Interviewer: The target is 2-oxo-4-hydroxy-4-carboxy-5-ureidoimidazoline decarboxylase, from the Terrabacteria group.

Target sequence: MPYSLVELNQLSQEEFTQALGAIFEHTPDIARRTWDDRPFASTADLHAKMVTVVSAMTEAEKLALIQAHPDLGSKAKMAAASVSEQAGAGLDKLSVEEFDRFQYLNRSYREKFDFPFIVAVKNHTKTSILAAFKQRLDNSWETEMQQAVAEICEIARFRLESAIQN

Starting nanobody, numbered sequentially: QVQLVESGGGLVQSGDSLRLSCTASGRDISTFDMGWYRQAPGKRRELVADIFYSGSTLYADSVKGRFTISRDNTKDTVYLQMNSLKPEDTAVYYCNAFDPRRVKQYWGKGTQVTVSS

In silico complex, binder last:
Amino acid sequence: MPYSLVELNQLSQEEFTQALGAIFEHTPDIARRTWDDRPFASTADLHAKMVTVVSAMTEAEKLALIQAHPDLGSKAKMAAASVSEQAGAGLDKLSVEEFDRFQYLNRSYREKFDFPFIVAVKNHTKTSILAAFKQRLDNSWETEMQQAVAEICEIARFRLESAIQN
Amino acid sequence: QVQLVESGGGLVQSGDSLRLSCTASGRDISTFDMGWYRQAPGKRRELVADIFYSGSTLYADSVKGRFTISRDNTKDTVYLQMNSLKPEDTAVYYCNAFDPRRVKQYWGKGTQVTVSS
């Protein structure tokens, strides 16, 4: 059920974390830490303050956040929000050949970077995701770690927009 | 090292057809994924069509039903048959090869396709 900003600004830290703890995949601590920056003037302000918390995280914390995400197109280890987002891009309806290709690319990406490929799928089609996979496989580890965090923050923006009523 | 050479581009009118070819040299590409990308001025390069080493294909929505990718591994060649061309198909078209074992992409220099109305 969506919240208003007025409601969110009046919540205790525990209530706020319950309401928004799933915005970042399996990482409710981001919401808990963001509560200190209340009041929030807009959904965009709340998002920016969450991004500031993420930016201040250690490399180890950022890697844990990245590792909490499922492989693209995978049915394992998926939160309900992640399942819905991937279904919206058509990733739940892959042909056998398409599924095998995505699994293949997931393995290649994991072999190179030792973390999952993350993309904000709401901005994508199957073809644009395939192109993004191949492009990002050419990046350095450091570039991909930063890119993965940026994609996670973009996913969080879409999830906040869905969680907060006008 | 893989070298990719595109051919078949040109200036055509809306509704016309063109066939692009991409010939690879330097390595056996039968186990590579091959593809065609395009880049219009001021835009990002986008995947148009991809053909997996098994022969399976994937198309951008904007070209489905009009474009057909195929491969002939005996000639180390990938084709893009482009039918019912539109002005929005105007771009430089690039051949792409992806080698999964080396985690490496190879690109051609591109061939211009211009579709006038």

Designer: Every structure and binding outcome here is computed, and none is measured.

Interviewer: The first trial is F98L, in the binder's CDR3. How does it fare?

Designer: Predicted binding is reduced. The phenylalanine rests against the target's L105 and K134, whereas leucine meets Y104 instead. Binder N96 and W107 gain hydrogen bonds and Y37 reaches target K134, but binder V103 loses target L137. The gains apparently don't replace the ring's packing, so the starting design remains the template for further edits.

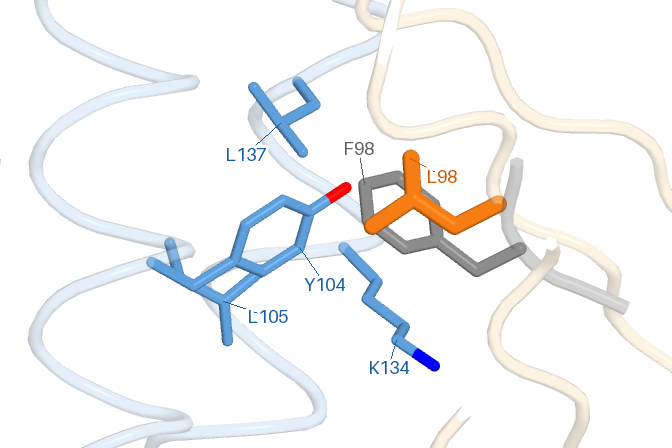
F98L near target Y104, L105, K134 and L137, with the old side chain gray, the new one orange and target residues blue. Here and below, any dashes link polar atoms that lie close in one sampled model; the text follows the consensus of the predictions, so the two can differ.

Interviewer: What about L58W, in CDR2?

Designer: It ranks far worse. The leucine sits against target E98 and T127, and with tryptophan no reliable binding pose emerges. The larger side chain may simply not fit.

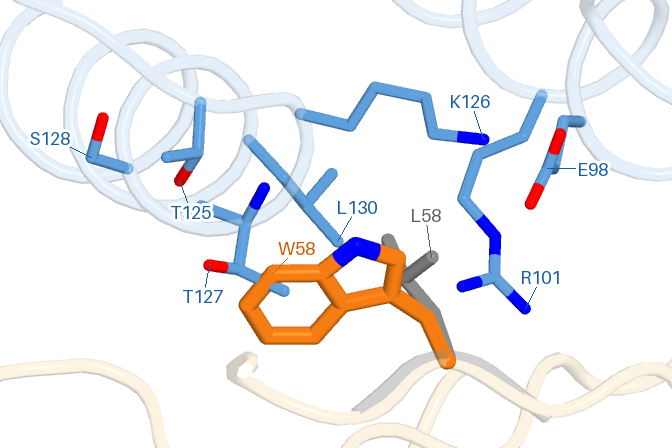
L58W laid onto the template's pose, near target E98, R101, T127 and L130.

Interviewer: And I51V, in the same loop?

Designer: Predicted binding is unchanged. Neither residue keeps steady contact with the target, so losing a methyl group probably matters little. The template keeps isoleucine.

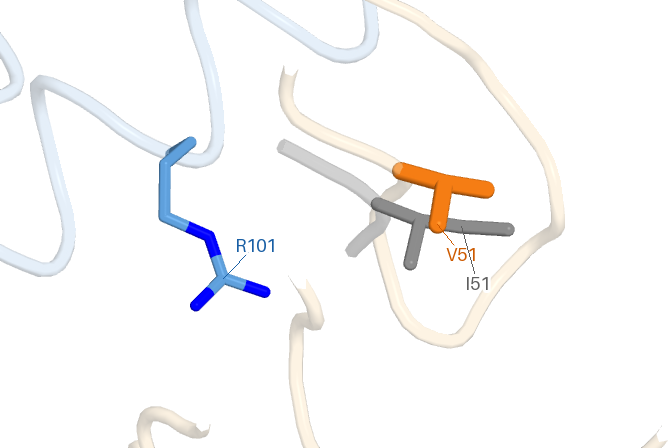
I51V with target R101.

Interviewer: What does Y59K do, also in CDR2?

Designer: It is predicted to be tolerated, without a gain. Tyrosine and lysine both just graze target T127, which may be why the new charge makes little difference.

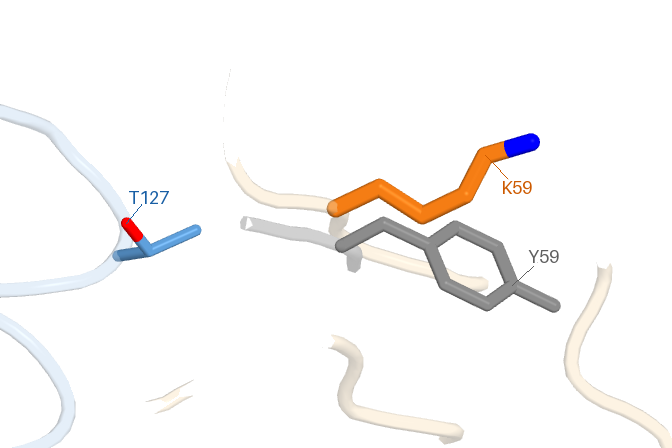
Y59K with target T127.

Interviewer: How about N96Y, in CDR3?

Designer: It underperforms badly in silico. The asparagine only brushes target K134, yet tyrosine leaves the complex without a convincing pose. I suspect there is little room for a ring here.

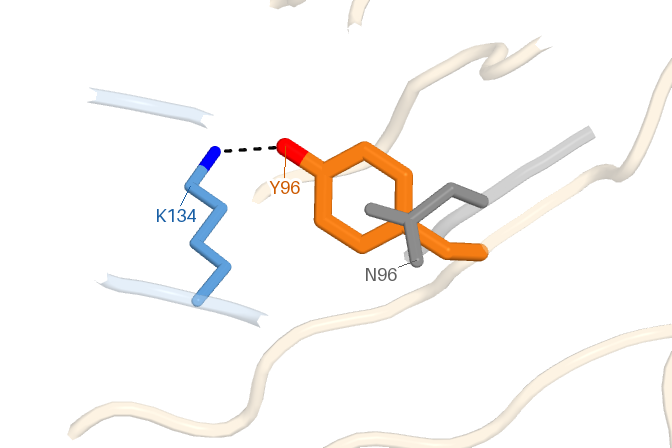
N96Y with target K134.

Interviewer: What happens with I51D?

Designer: This ranks worse. Aspartate has no steady target contact either, so the contacts don't explain it. Since valine is tolerated, the position may need a hydrophobic residue to support the binder's own fold.

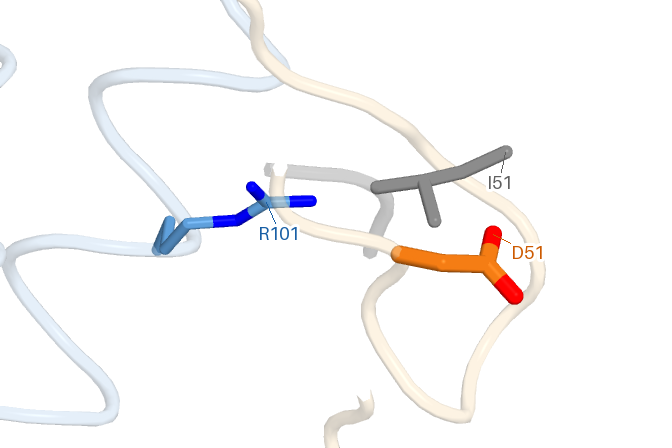
I51D with target R101.

Interviewer: And F52I, next door?

Designer: It is predicted to destabilize the complex. Both side chains touch target R101, but a flat ring can stack against arginine in a way isoleucine cannot, which may account for the drop. Binder F98 also loses its contact with target L105.

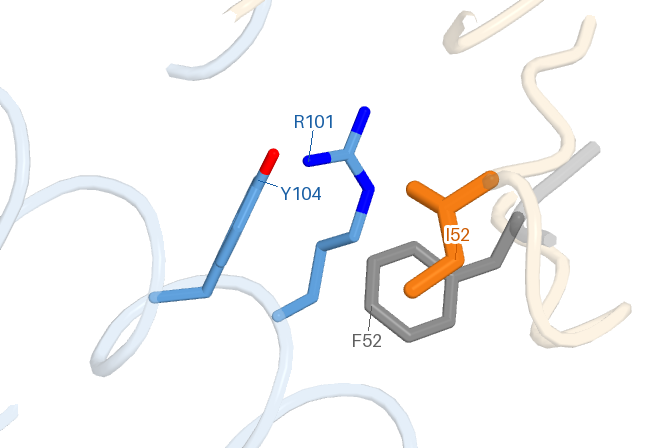
F52I with target R101 and Y104.

Interviewer: How does S56N do, further along CDR2?

Designer: It underperforms the template in silico. Serine lies against target E97, and asparagine keeps that contact while adding a hydrogen bond to it. The contacts offer no explanation, but they show that an extra hydrogen bond need not improve a design.

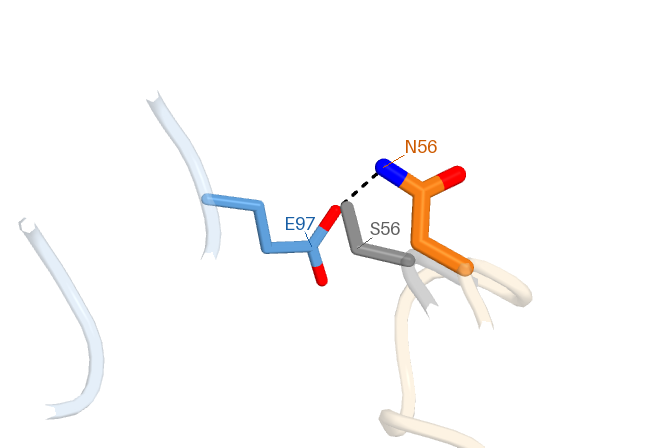
S56N with target E97.

Interviewer: What comes of D33F, in CDR1?

Designer: Predicted binding is improved, and this becomes the template. The aspartate hardly reaches target R101 and K134, while phenylalanine nestles against R101, Y104, L105 and L130. Covering that largely hydrophobic patch likely drives the gain. Binder S56 now hydrogen-bonds to target R101, and binder N96 to target K134. In exchange, binder F98 leaves target L105, and binder Q105 loses its hydrogen bond to the K134 backbone.

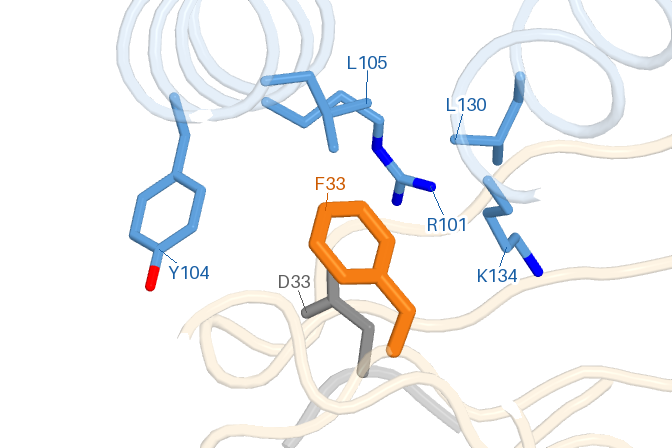
D33F with target R101, Y104, L105, L130 and K134.

Interviewer: On that template, what does F98V do?

Designer: It is predicted to be severely damaging. The ring now lies against target K134 and L137, and valine yields no dependable pose. Together with the leucine result, this suggests that smaller aliphatic residues cannot fill the space.

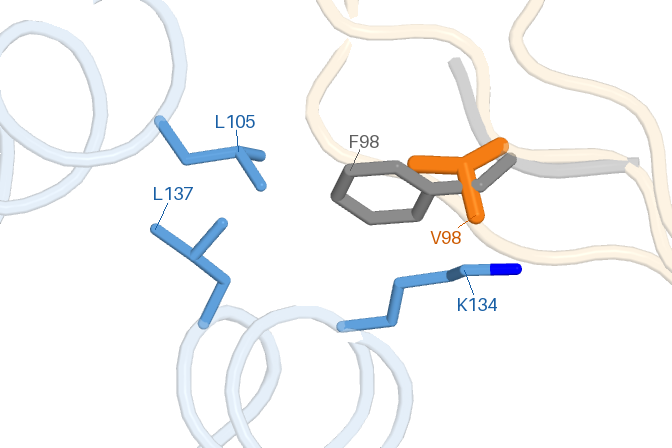
F98V laid onto the template's pose, near target L105, K134 and L137.

Interviewer: And Y59F?

Designer: The ranking hardly moves. With or without its hydroxyl, the ring only skims target T127, consistent with a peripheral position. Tyrosine stays.

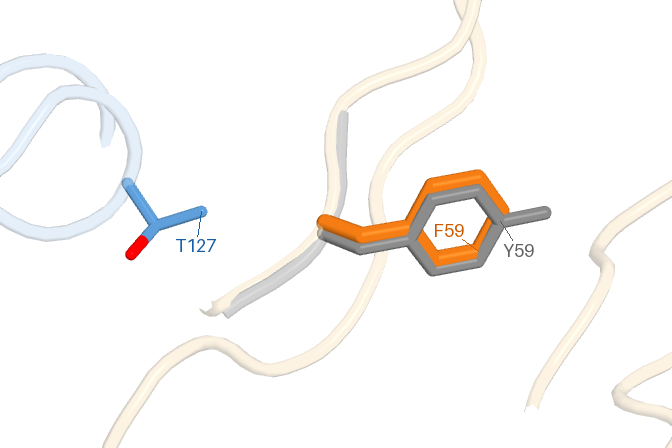
Y59F with target T127.

Interviewer: What about I51L?

Designer: Predicted binding holds level. Either residue makes only glancing contact with target R101, and leucine preserves the hydrophobic character the position seems to need. The template is unchanged.

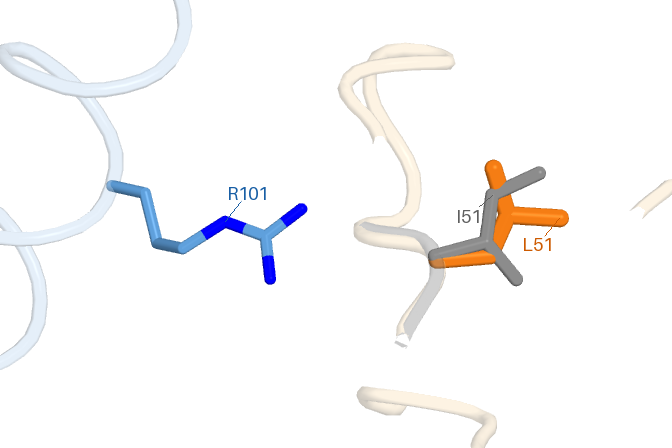
I51L with target R101.

Interviewer: How does S56K turn out?

Designer: It ranks much worse. In this template, serine touches target E97 and hydrogen-bonds to target R101, including through the backbone. With lysine, the pose becomes uncertain. A long, positive side chain could crowd or repel R101, and the earlier drop with neutral asparagine suggests that size matters.

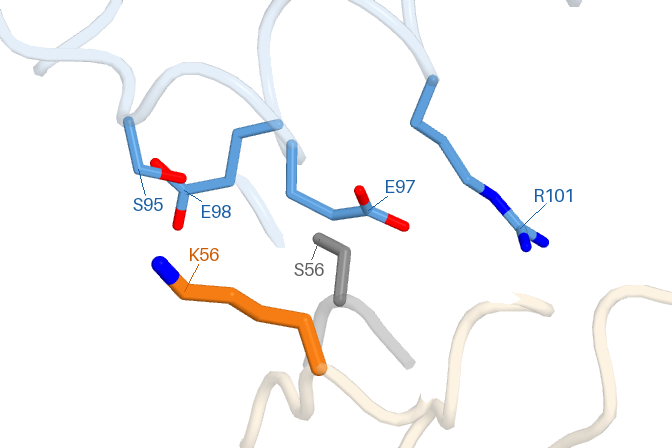
S56K with target S95, E97, E98 and R101.

Interviewer: What is the result of F32V, in CDR1?

Designer: It outperforms the template in silico and replaces it, carrying D33F along. The phenylalanine has no steady target contact, but valine settles against target Y104. Binder F33 gives up Y104, while binder L58 gains target R101. The smaller residue may let the loops seat more comfortably.

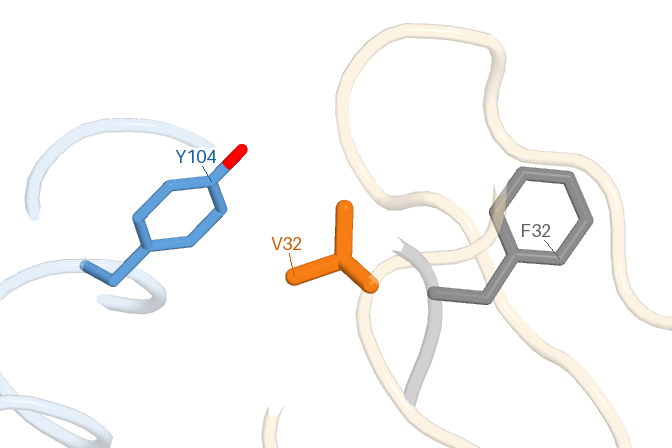
F32V with target Y104.

Interviewer: And L58Y on this template?

Designer: It is predicted to destabilize the complex greatly. Leucine is now surrounded by target E98, R101, K126, T127 and L130, and tyrosine gives no trustworthy pose. As with tryptophan, a ring seems a poor fit for this niche.

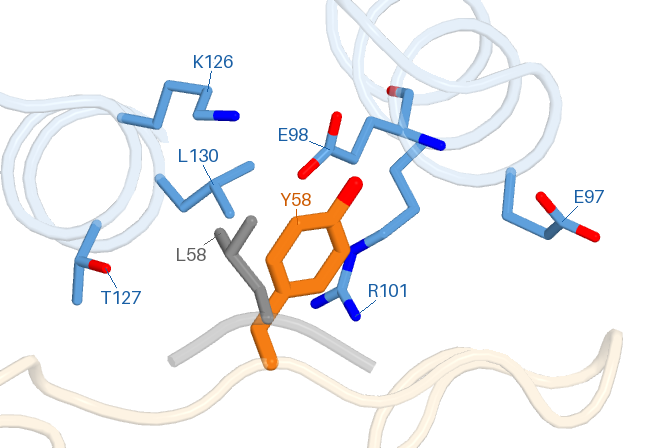
L58Y with target E98, R101, K126, T127 and L130.

Interviewer: What does I51V do in this background?

Designer: Again it is predicted to be tolerated, with no benefit. Both residues scarcely meet target R101, so the position still looks peripheral to the interface. Isoleucine remains.

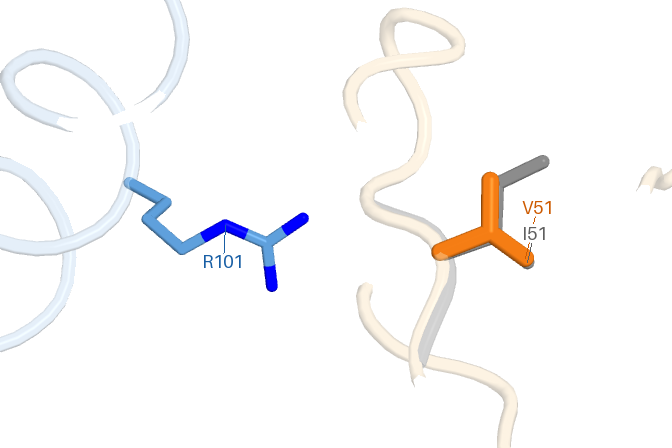
I51V with target R101.

Interviewer: How about D50T, in CDR2?

Designer: Predicted binding is sharply reduced. The aspartate forms salt bridges with target R101 and K134 and lies against L130. Neutral threonine cannot balance those positive charges, which probably explains why no credible pose is found.

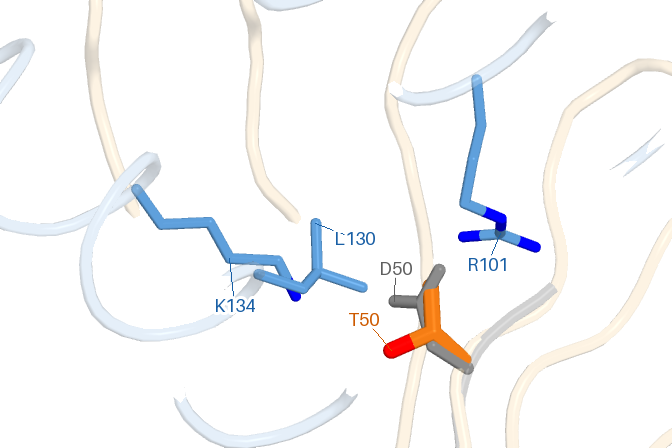
D50T laid onto the template's pose, near target R101, L130 and K134.

Interviewer: And L58E?

Designer: It ranks far below the template, with no well-defined pose. Although target R101 and K126 are positive, glutamate would also sit near target E98 and hydrophobic L130. Given the aromatic results too, I infer that this niche needs both leucine's compact shape and its nonpolar surface.

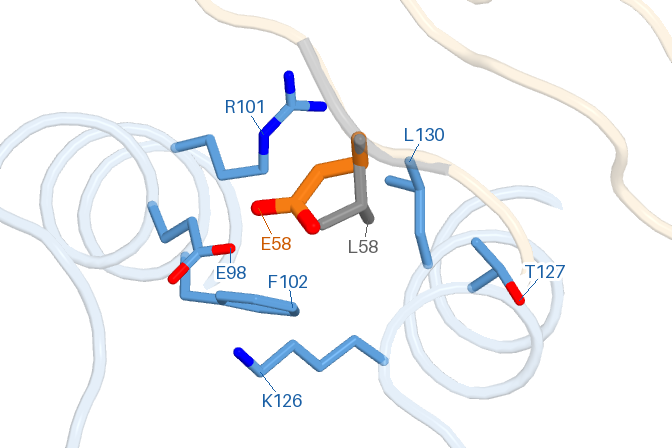
L58E laid onto the template's pose, near target E98, R101, K126, T127 and L130.

Interviewer: Which design is best overall?

Designer: The one carrying D33F and F32V. It ranks far better than the start, and its interface is predicted with confidence.

Its sequence is: QVQLVESGGGLVQSGDSLRLSCTASGRDISTVFMGWYRQAPGKRRELVADIFYSGSTLYADSVKGRFTISRDNTKDTVYLQMNSLKPEDTAVYYCNAFDPRRVKQYWGKGTQVTVSS

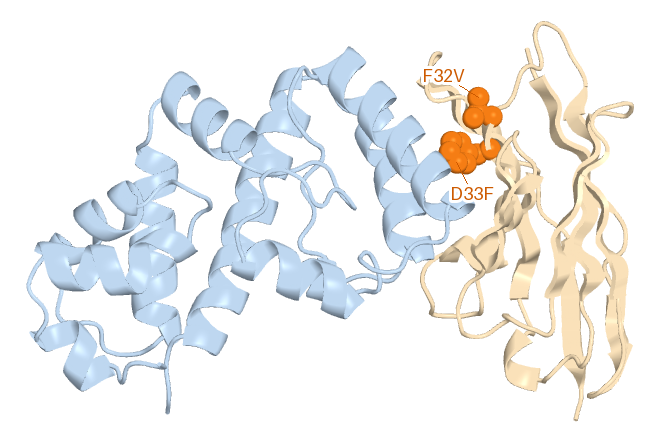
The final complex, with the target pale blue, the binder pale orange and side chains that differ from the start as orange spheres.

Interviewer: So what does this target want from a binder?

Designer: The predictions favor hydrophobic packing on its helices, combined with a well-placed negative charge. In the binder, that means phenylalanine at 33 against target R101, L105 and L130, and aspartate at 50 pairing with target R101 and K134. They favor rings at 52, against target D100, R101 and Y104, and at 98, against target K134 and L137.

Compact residues do best elsewhere: valine at 32 on target Y104, serine at 56 and asparagine at 96 for hydrogen bonds to target R101 and K134 respectively, and leucine at 58 in its niche. Binder Y37, L47, Y53, P100, V103 and Q105 also contact the target, though no trial tests them.

Binder position 59 tolerates lysine or phenylalanine, and 51 accepts the aliphatic residues tried. The predictions argue against aspartate at 51, removing the charge at 50, aliphatic replacements at 52 or 98, larger residues at 56 or 96, and rings or glutamate at 58.